# Design review: a nanobody against the AbiEi antitoxin's helical face

The target is AbiEi, the antitoxin of a type IV toxin–antitoxin system, and the chain used here may be only one domain of it. The binder is a nanobody. The site poses a mixed chemical problem: neighboring lysines offer positive charge, acidic residues lie close by, and greasy side chains sit between them. A binder has to bury the greasy parts while giving each charge a suitable partner. All structures and outcomes below were computed; no experiment has checked them.

Both chains are numbered sequentially, so the nanobody numbers do not follow an antibody scheme.

Target sequence: MLDEAREGNMVCIRRGVYAKADQLADAMIDLNLVVPSGILCYFSAWNVHELTTSLPQSYHVAVKRGRKIVLPTYPLIELHHITDDLFEIGLEERLVSNYKIRIYDVERCVCDAVKYRNKIGQDVCAEIVKNYLSRPTRDISKLMDYANKLRVLSIIKKYLEIQL

Starting nanobody: EVQLVESGGGLVQAGGSLRLSCAASGFTISRYIMYWYRQAPGKEREWVAAISSGGSTLYADSVKGRFTISRDNSKNTVYLQMNSLKPEDTAVYYCNVNIPKYFLTDESYWGQGTQVTVSS

The two are predicted to dock like this:
Amino acid sequence: MLDEAREGNMVCIRRGVYAKADQLADAMIDLNLVVPSGILCYFSAWNVHELTTSLPQSYHVAVKRGRKIVLPTYPLIELHHITDDLFEIGLEERLVSNYKIRIYDVERCVCDAVKYRNKIGQDVCAEIVKNYLSRPTRDISKLMDYANKLRVLSIIKKYLEIQL
Amino acid sequence: EVQLVESGGGLVQAGGSLRLSCAASGFTISRYIMYWYRQAPGKEREWVAAISSGGSTLYADSVKGRFTISRDNSKNTVYLQMNSLKPEDTAVYYCNVNIPKYFLTDESYWGQGTQVTVSS
Repeated sequence: MLDEAREGNMVCIRRGVYAKADQLADAMIDLNLVVPSGILCYFSAWNVHELTTSLPQSYHVAVKRGRKIVLPTYPLIELHHITDDLFEIGLEERLVSNYKIRIYDVERCVCDAVKYRNKIGQDVCAEIVKNYLSRPTRDISKLMDYANKLRVLSIIKKYLEIQL
Repeated sequence: EVQLVESGGGLVQAGGSLRLSCAASGFTISRYIMYWYRQAPGKEREWVAAISSGGSTLYADSVKGRFTISRDNSKNTVYLQMNSLKPEDTAVYYCNVNIPKYFLTDESYWGQGTQVTVSS
């Protein structure tokens, strides 16, 4: 029940009652057409993993550096160009309503939040780290490994000093 | 001057136990998270365990239930009790701490390491 006209994708916003999973699956179909092999990241991934209550105004999608993509007017997409050696760190695939969604896992999400803490705000970054550390499913070995590869290990350790 | 000196490594049969010590000087261990890392030949150094200033402990999944990190603040020493050792635990084990130096910069200090060899 998305609008079939150009502005019809805004009908989903006006209705406001669609389930998050259904809305995400529909958006990923559109994103896969525009951004093949893209990975949901930053505010979009933080929101899906419920790491923060901040709502994204656009879909944040990671692509390999050097990819040239012509973006449509809708859905609103913010591209993030990631170097090849870092691009697949923490990549997971989830099945939502029979569609595969490519997204960074929670440990990569924490590393990304720490890396961009000055842009997103230290309060948002601290919220993400605190939420992550409270989870029984946390994987600190994975976090430390990713943090080392993403060159944020010293900063991750600072957040551990504060929150533990 | 900050120094970390590991000891207690050696050769042990699979299923055996060892206790590693990390004697610290030049700082007070109770104020910082103390880390154990290990490095097998040809591999990257990997995190093993941590103990926070408040005494909370964290472990890599590969060692949970077998290794125990602890400390004795009166001796300024951190320990790693390693039980049910496996050949894949063979590595040089390092003690590590990060200490603030100036403003937002931290300096990472490492010991020289102690060799643990687990035979089949």

On the target, the site is formed by helical residues I140, S141, M144, L153, S154, K157, K158, L160, E161, I162 and Q163, with R138, D139 and L164 in loops. In the starting model, binder residues W47 and L58 covered I140, Y35 lay against M144 and K157, and N96 hydrogen-bonded to K157. The starting design was the first current lead, and each trial was judged against the lead of its moment.

## Trial 1: D106Y

This change replaced an aspartate in CDR3 with tyrosine. With D106Y in place, the binder was predicted to underperform the current lead by a wide margin, so D106 stayed. D106 had only grazed the target's K158, and the model gave no reliable placement for Y106. A likely reason is the loss of a negative charge beside a lysine.

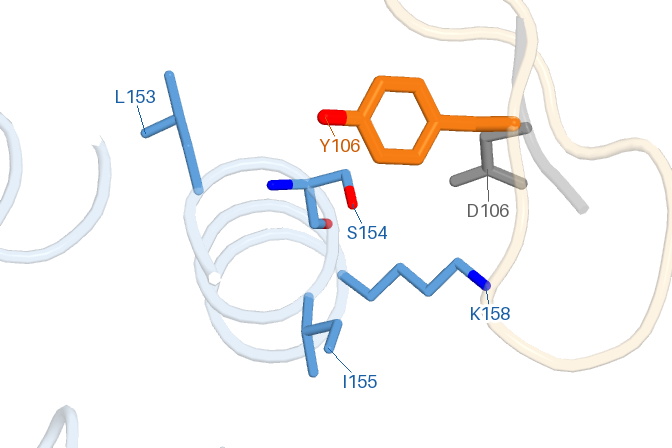
Close-up of D106Y laid onto the earlier design's pose, with the old side chain gray, the new one orange, and target residues L153, S154, I155 and K158 blue. The close-ups each come from a single predicted structure, whose polar contacts are dashed; the description keeps to bonds found in a majority of the models.

## Trial 2: Y35W

Here a CDR1 tyrosine became tryptophan, a larger aromatic. Y35W likely disfavored complex formation, and the predicted loss was large; the lead kept Y35. That tyrosine had rested against M144 and K157 of the target. W35 could not be placed with confidence, perhaps because the bulkier ring system did not fit the space tyrosine had filled.

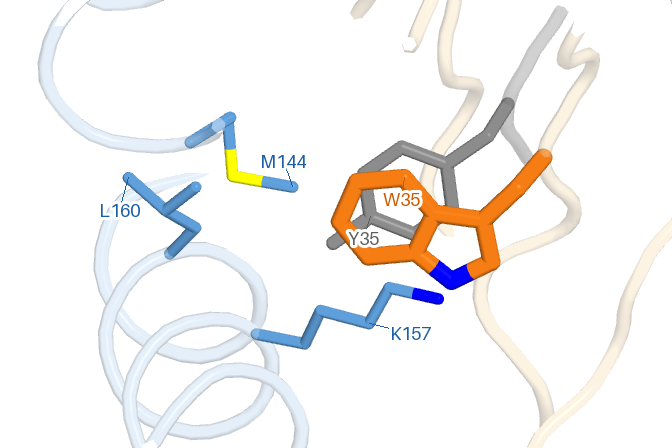
Close-up of Y35W beside target residues M144, K157 and L160.

## Trial 3: Y35T

The same CDR1 position was changed to threonine, which is small and not aromatic. If I had to sum up the prediction for Y35T in a word, it would be "worse", and by a lot. Y35 was retained. Its contacts with M144 and K157 had no dependable replacement in the T35 model. Threonine is probably too small to cover the same surface.

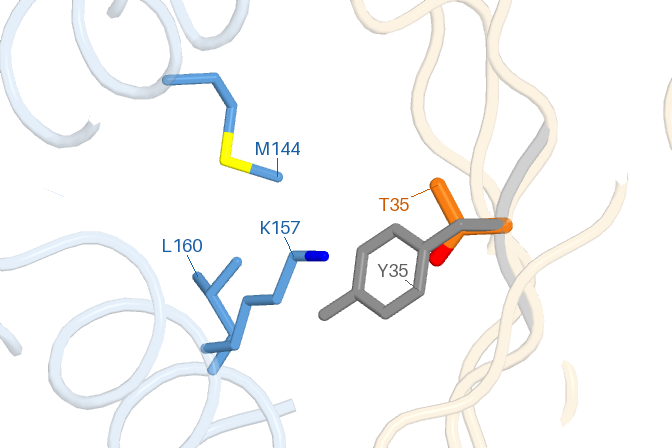
Close-up of Y35T laid onto the earlier design's pose, near target residues M144, K157 and L160.

## Trial 4: Y32F + L58I

This trial paired a CDR1 change that removed a hydroxyl with a CDR2 change that reshaped a greasy side chain. With Y32F + L58I in place, binding to the target was predicted to be far weaker than for the current lead, and neither change was kept. Y32 had brushed E161, while L58 had packed against I140 and L164. Neither new residue had a trustworthy pose. Isoleucine is as greasy as leucine but branched differently, so shape may have mattered; the pair does not show which change did the harm.

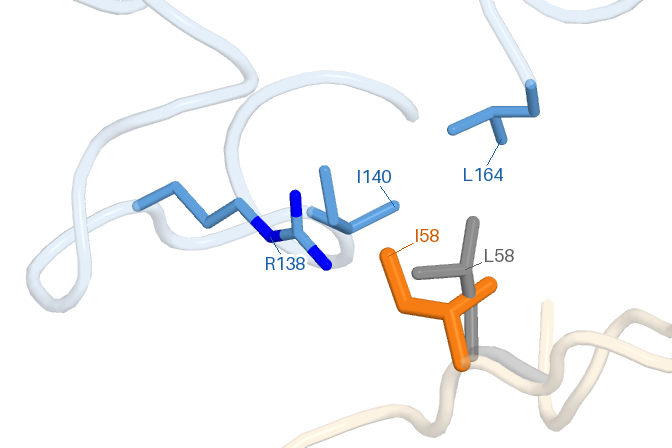
Close-up of L58I laid onto the earlier design's pose, with target residues R138, I140 and L164.

## Trial 5: R31Y + I33S

Both changes fell in CDR1: an arginine became tyrosine, and an isoleucine became serine. The binder appeared, by prediction, to underperform the current lead, and the lead stayed as it was. R31 had lightly touched E161. I33 had packed on that same glutamate and hydrogen-bonded to it through its own backbone. The new residues could not be modelled confidently. Losing a positive charge near E161 and a greasy side chain may both have hurt, but the effects were not separated.

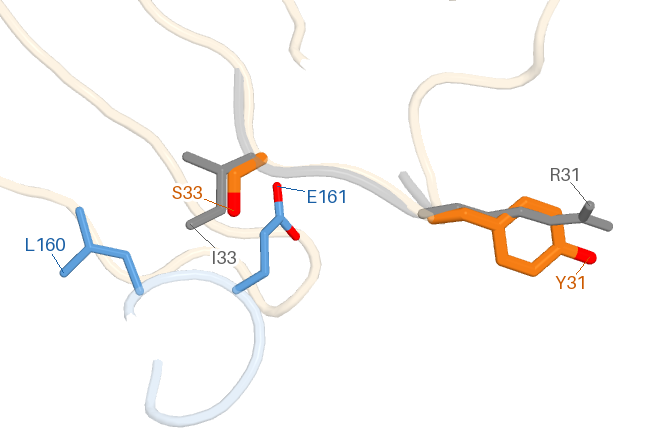
Close-up of I33S and R31Y laid onto the earlier design's pose, with target residues L160 and E161.

## Trial 6: T105Y

A CDR3 threonine was exchanged for the much larger tyrosine. T105Y likely disfavored complex formation, with a large predicted penalty, so T105 remained. The threonine had made only marginal contact with K158, and the modelled position of Y105 was too uncertain to interpret. The added bulk is the simplest suspect.

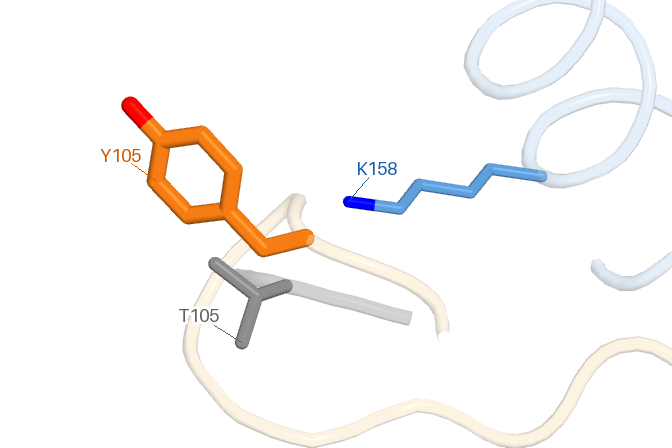
Close-up of T105Y laid onto the earlier design's pose, near target residue K158.

## Trial 7: N96E + T105Y

T105Y returned, now joined by a CDR3 change from asparagine to glutamate. The one-word summary of the prediction for N96E + T105Y would be "worse", and both changes were dropped. N96 had hydrogen-bonded to K157, and T105 had skimmed K158. No firm pose emerged for either replacement. An acid might seem suited to K157, but T105Y had already fared badly alone, so this trial says little about N96E by itself.

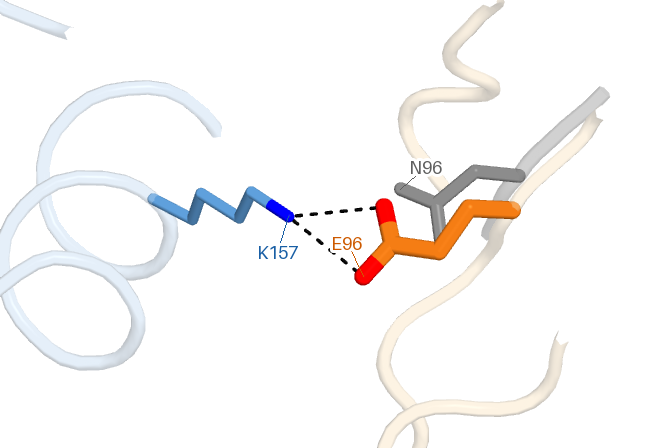
Close-up of N96E beside target residue K157.

## Trial 8: Y32H + N98D

This pair put histidine at position 32 in CDR1 and aspartate at position 98 in CDR3. With Y32H + N98D in place, binding to the target was predicted to be stronger than for the current lead, and both changes were carried forward. H32 still only touched the edge of E161, as Y32 had. N98 had lightly contacted K157 and E161, whereas D98 formed a salt bridge with K157. That pairing of opposite charges is a plausible source of the gain, though the two changes were never tested apart.

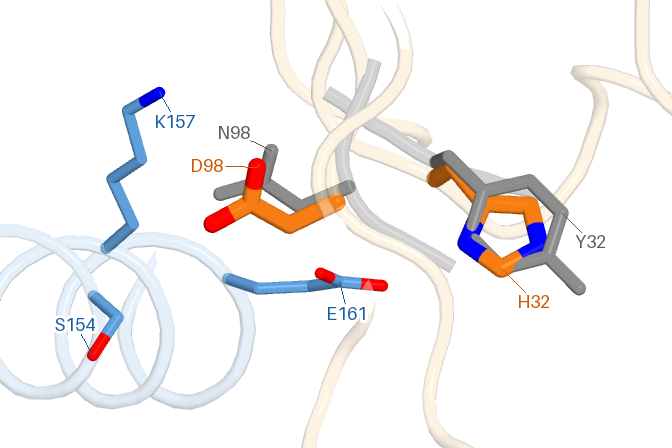
Close-up of N98D and Y32H with target residues S154, K157 and E161.

## Trial 9: N96Y

The CDR3 asparagine at position 96 was replaced with tyrosine. The binder appeared, in the predictions, to fall far short of the current lead, which kept N96. The asparagine's hydrogen bond to K157 was its main contribution, and Y96 had no well-defined placement. Tyrosine is also polar at its tip, so its extra size is the likelier problem.

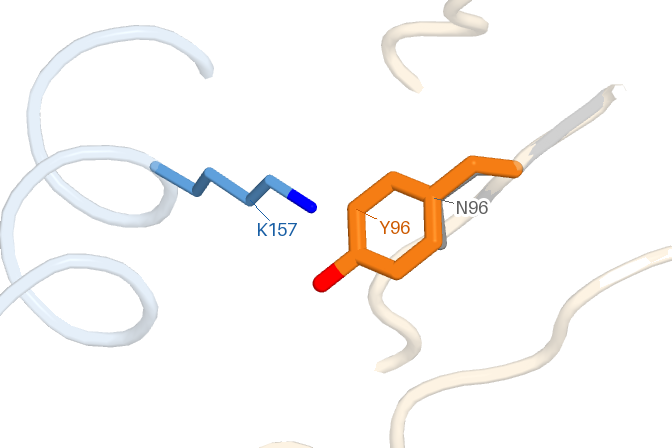
Close-up of N96Y laid onto the earlier design's pose, with target residue K157.

## Trial 10: L58V

This change trimmed the CDR2 leucine to valine. L58V likely disfavored complex formation according to the model, and L58 was kept. Both side chains packed on I140 and L164, so the list of contacts does not explain the drop. Valine is smaller, and it may simply have covered less of the greasy surface.

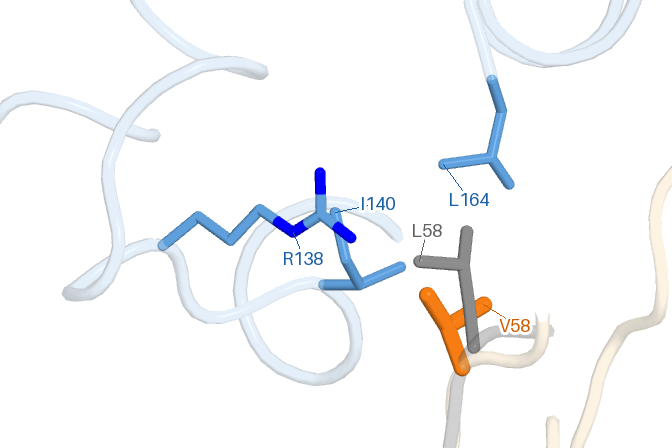
Close-up of L58V with target residues R138, I140 and L164.

## Trial 11: Y35D

Position 35 in CDR1 was changed again, this time from tyrosine to aspartate. In a word, the prediction for Y35D was "worse", and the gap was large; Y35 stayed in the lead. The tyrosine had packed on M144 and K157, while D35 could not be located reliably. An acid could in principle suit the lysine, but it is small and charged, a poor substitute for an aromatic ring against M144.

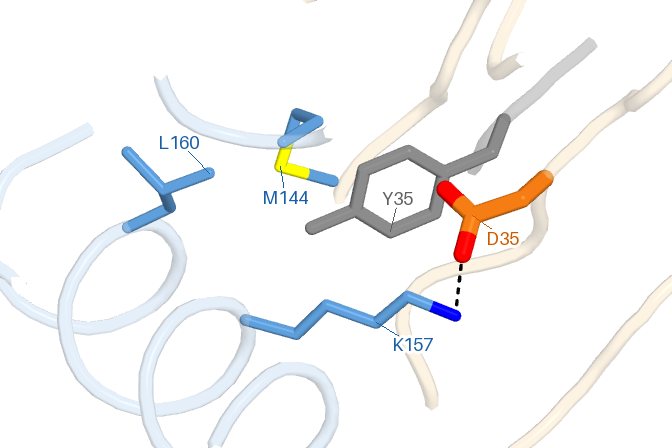
Close-up of Y35D beside target residues M144, K157 and L160.

## Trial 12: I33M

In CDR1, isoleucine gave way to methionine, another greasy side chain but a longer and unbranched one. With I33M in place, binding to the target was predicted to be stronger than for the current lead, so M33 was carried forward. Both residues packed against L160 and E161, and the contacts therefore do not account for the gain. Methionine's more flexible chain may have settled better on this surface.

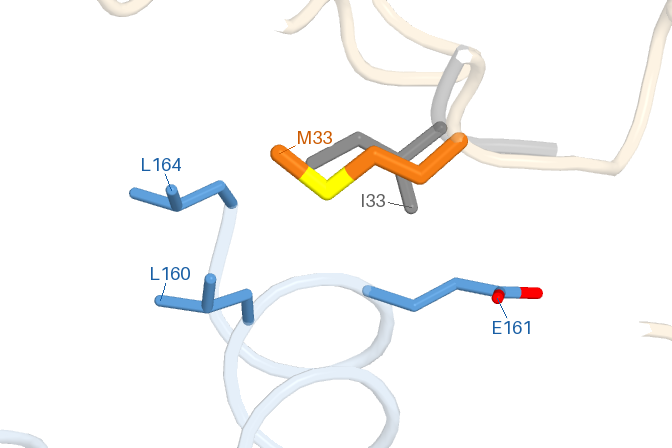
Close-up of I33M with target residues L160, E161 and L164.

## Trial 13: N96F + D106T

Two CDR3 residues changed together: asparagine to phenylalanine and aspartate to threonine. The binder was predicted to underperform the current lead by a large margin, and both original residues stayed. N96 had hydrogen-bonded to K157. D106, by now more engaged than in the starting model, had packed on K158 and formed a salt bridge with it. Neither replacement had a pose worth interpreting. Neither can carry a negative charge or form a salt bridge to a lysine, but the trial cannot divide the blame.

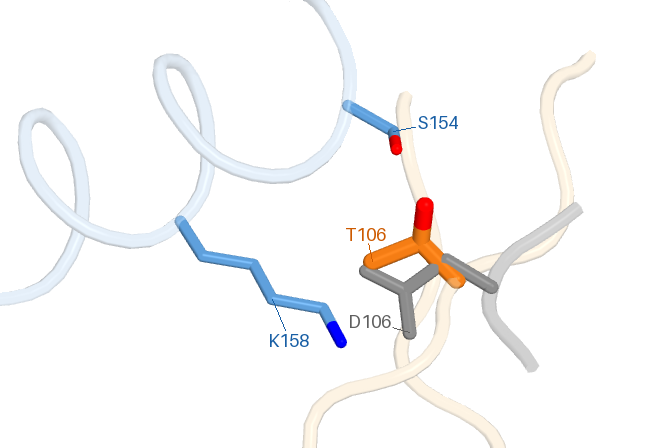
Close-up of D106T laid onto the earlier design's pose, with target residues S154 and K158.

## Trial 14: D106K

This change reversed the charge at position 106 in CDR3, from aspartate to lysine. D106K likely disfavored complex formation, strongly so in the predictions, and D106 was retained. The aspartate had packed on K158 and held it in a salt bridge. K106 gave no secure pose, and repulsion between two positive charges is a reasonable explanation.

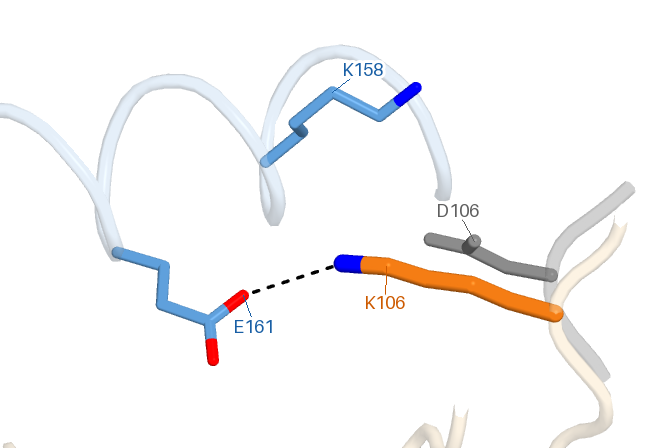
Close-up of D106K with target residues K158 and E161.

## Trial 15: G54R

A CDR2 glycine, which has no side chain to offer, became arginine. Summed up in a word, the prediction for G54R was "better", and R54 joined the lead. G54 had made no lasting contact. The side chain of R54 hydrogen-bonded to the target's backbone at E161, I162 and L164. Nearby, S56 gained packing on L164 and a hydrogen bond to its backbone, while E44 no longer sat close to the like-charged D145. The new hydrogen bonds probably explain much of the gain.

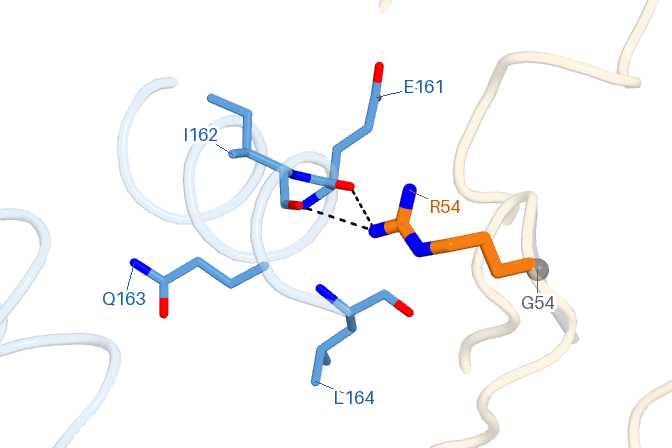
Close-up of G54R with target residues E161, I162, Q163 and L164.

## Trial 16: R54L + L58Y

Two CDR2 residues changed: arginine to leucine, and leucine to tyrosine. With R54L + L58Y in place, binding to the target was predicted to be much weaker than for the current lead, and neither change was kept. L54 lost the arginine's hydrogen bonds to the target backbone and made no stable contact. Y58 still packed on I140 and L164. Elsewhere, S52 and S56 lost their contacts with L164, while the backbone of D61 gained a hydrogen bond to S141. Leucine's inability to hydrogen-bond through its side chain may explain part of the loss, but the share due to L58Y is unknown.

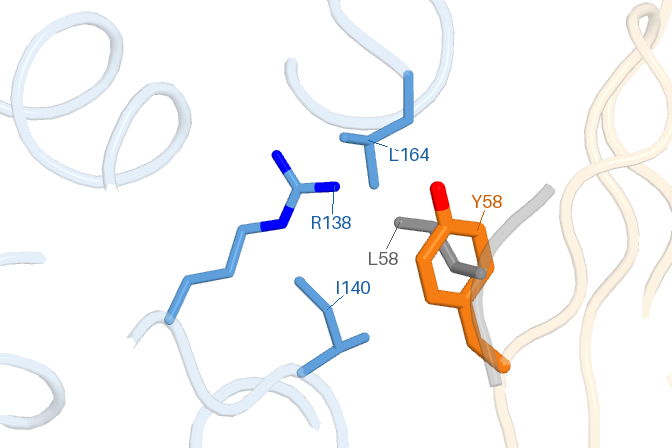
Close-up of L58Y with target residues R138, I140 and L164.

## The best design

The overall best was the lead set by G54R, which also carried Y32H, N98D and I33M. It was predicted to bind far better than the starting design, with a confidently modelled interface.

Best nanobody: EVQLVESGGGLVQAGGSLRLSCAASGFTISRHMMYWYRQAPGKEREWVAAISSRGSTLYADSVKGRFTISRDNSKNTVYLQMNSLKPEDTAVYYCNVDIPKYFLTDESYWGQGTQVTVSS

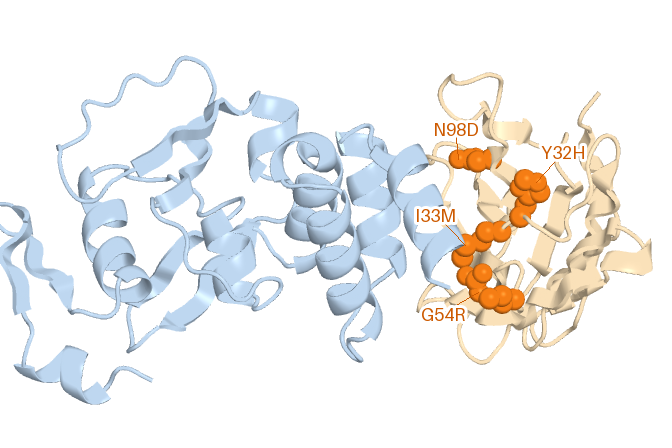
The whole final complex, with the target pale blue, the binder pale orange, and the side chains that differ from the start shown as orange spheres.

## What this target wants from a binder

The predictions favor an acid facing each lysine. D106 pairs with K158, and every trial that replaced it, with tyrosine, threonine or lysine, fared far worse, although the threonine came with a second change. D98 pairs with K157, but its benefit was seen only alongside Y32H. N96 adds a hydrogen bond to K157, and the larger residues tried there did not help; only tyrosine was tested alone.

The greasy surface calls for close fit as well as greasiness. Tyrosine is favored at position 35 against M144 and K157: larger, smaller and charged replacements all fell well short. Leucine is favored at 58 against I140 and L164. Valine was worse alone, while isoleucine and tyrosine failed only in company. Methionine is favored at 33 over L160 and E161, and serine there looked doubtful, though it was tried only with R31Y. W47, on I140, S141 and M144, was never varied and is best treated as part of the core.

At the edge of the site, a long side chain that can hydrogen-bond to exposed target backbone is favored, as R54 does around E161, I162 and L164. Things to avoid are positive charge facing K158, extra bulk at 105, and changes that disturb S52 and S56 near L164. D61 still lies close to the like-charged D139, an untested spot that merits a look.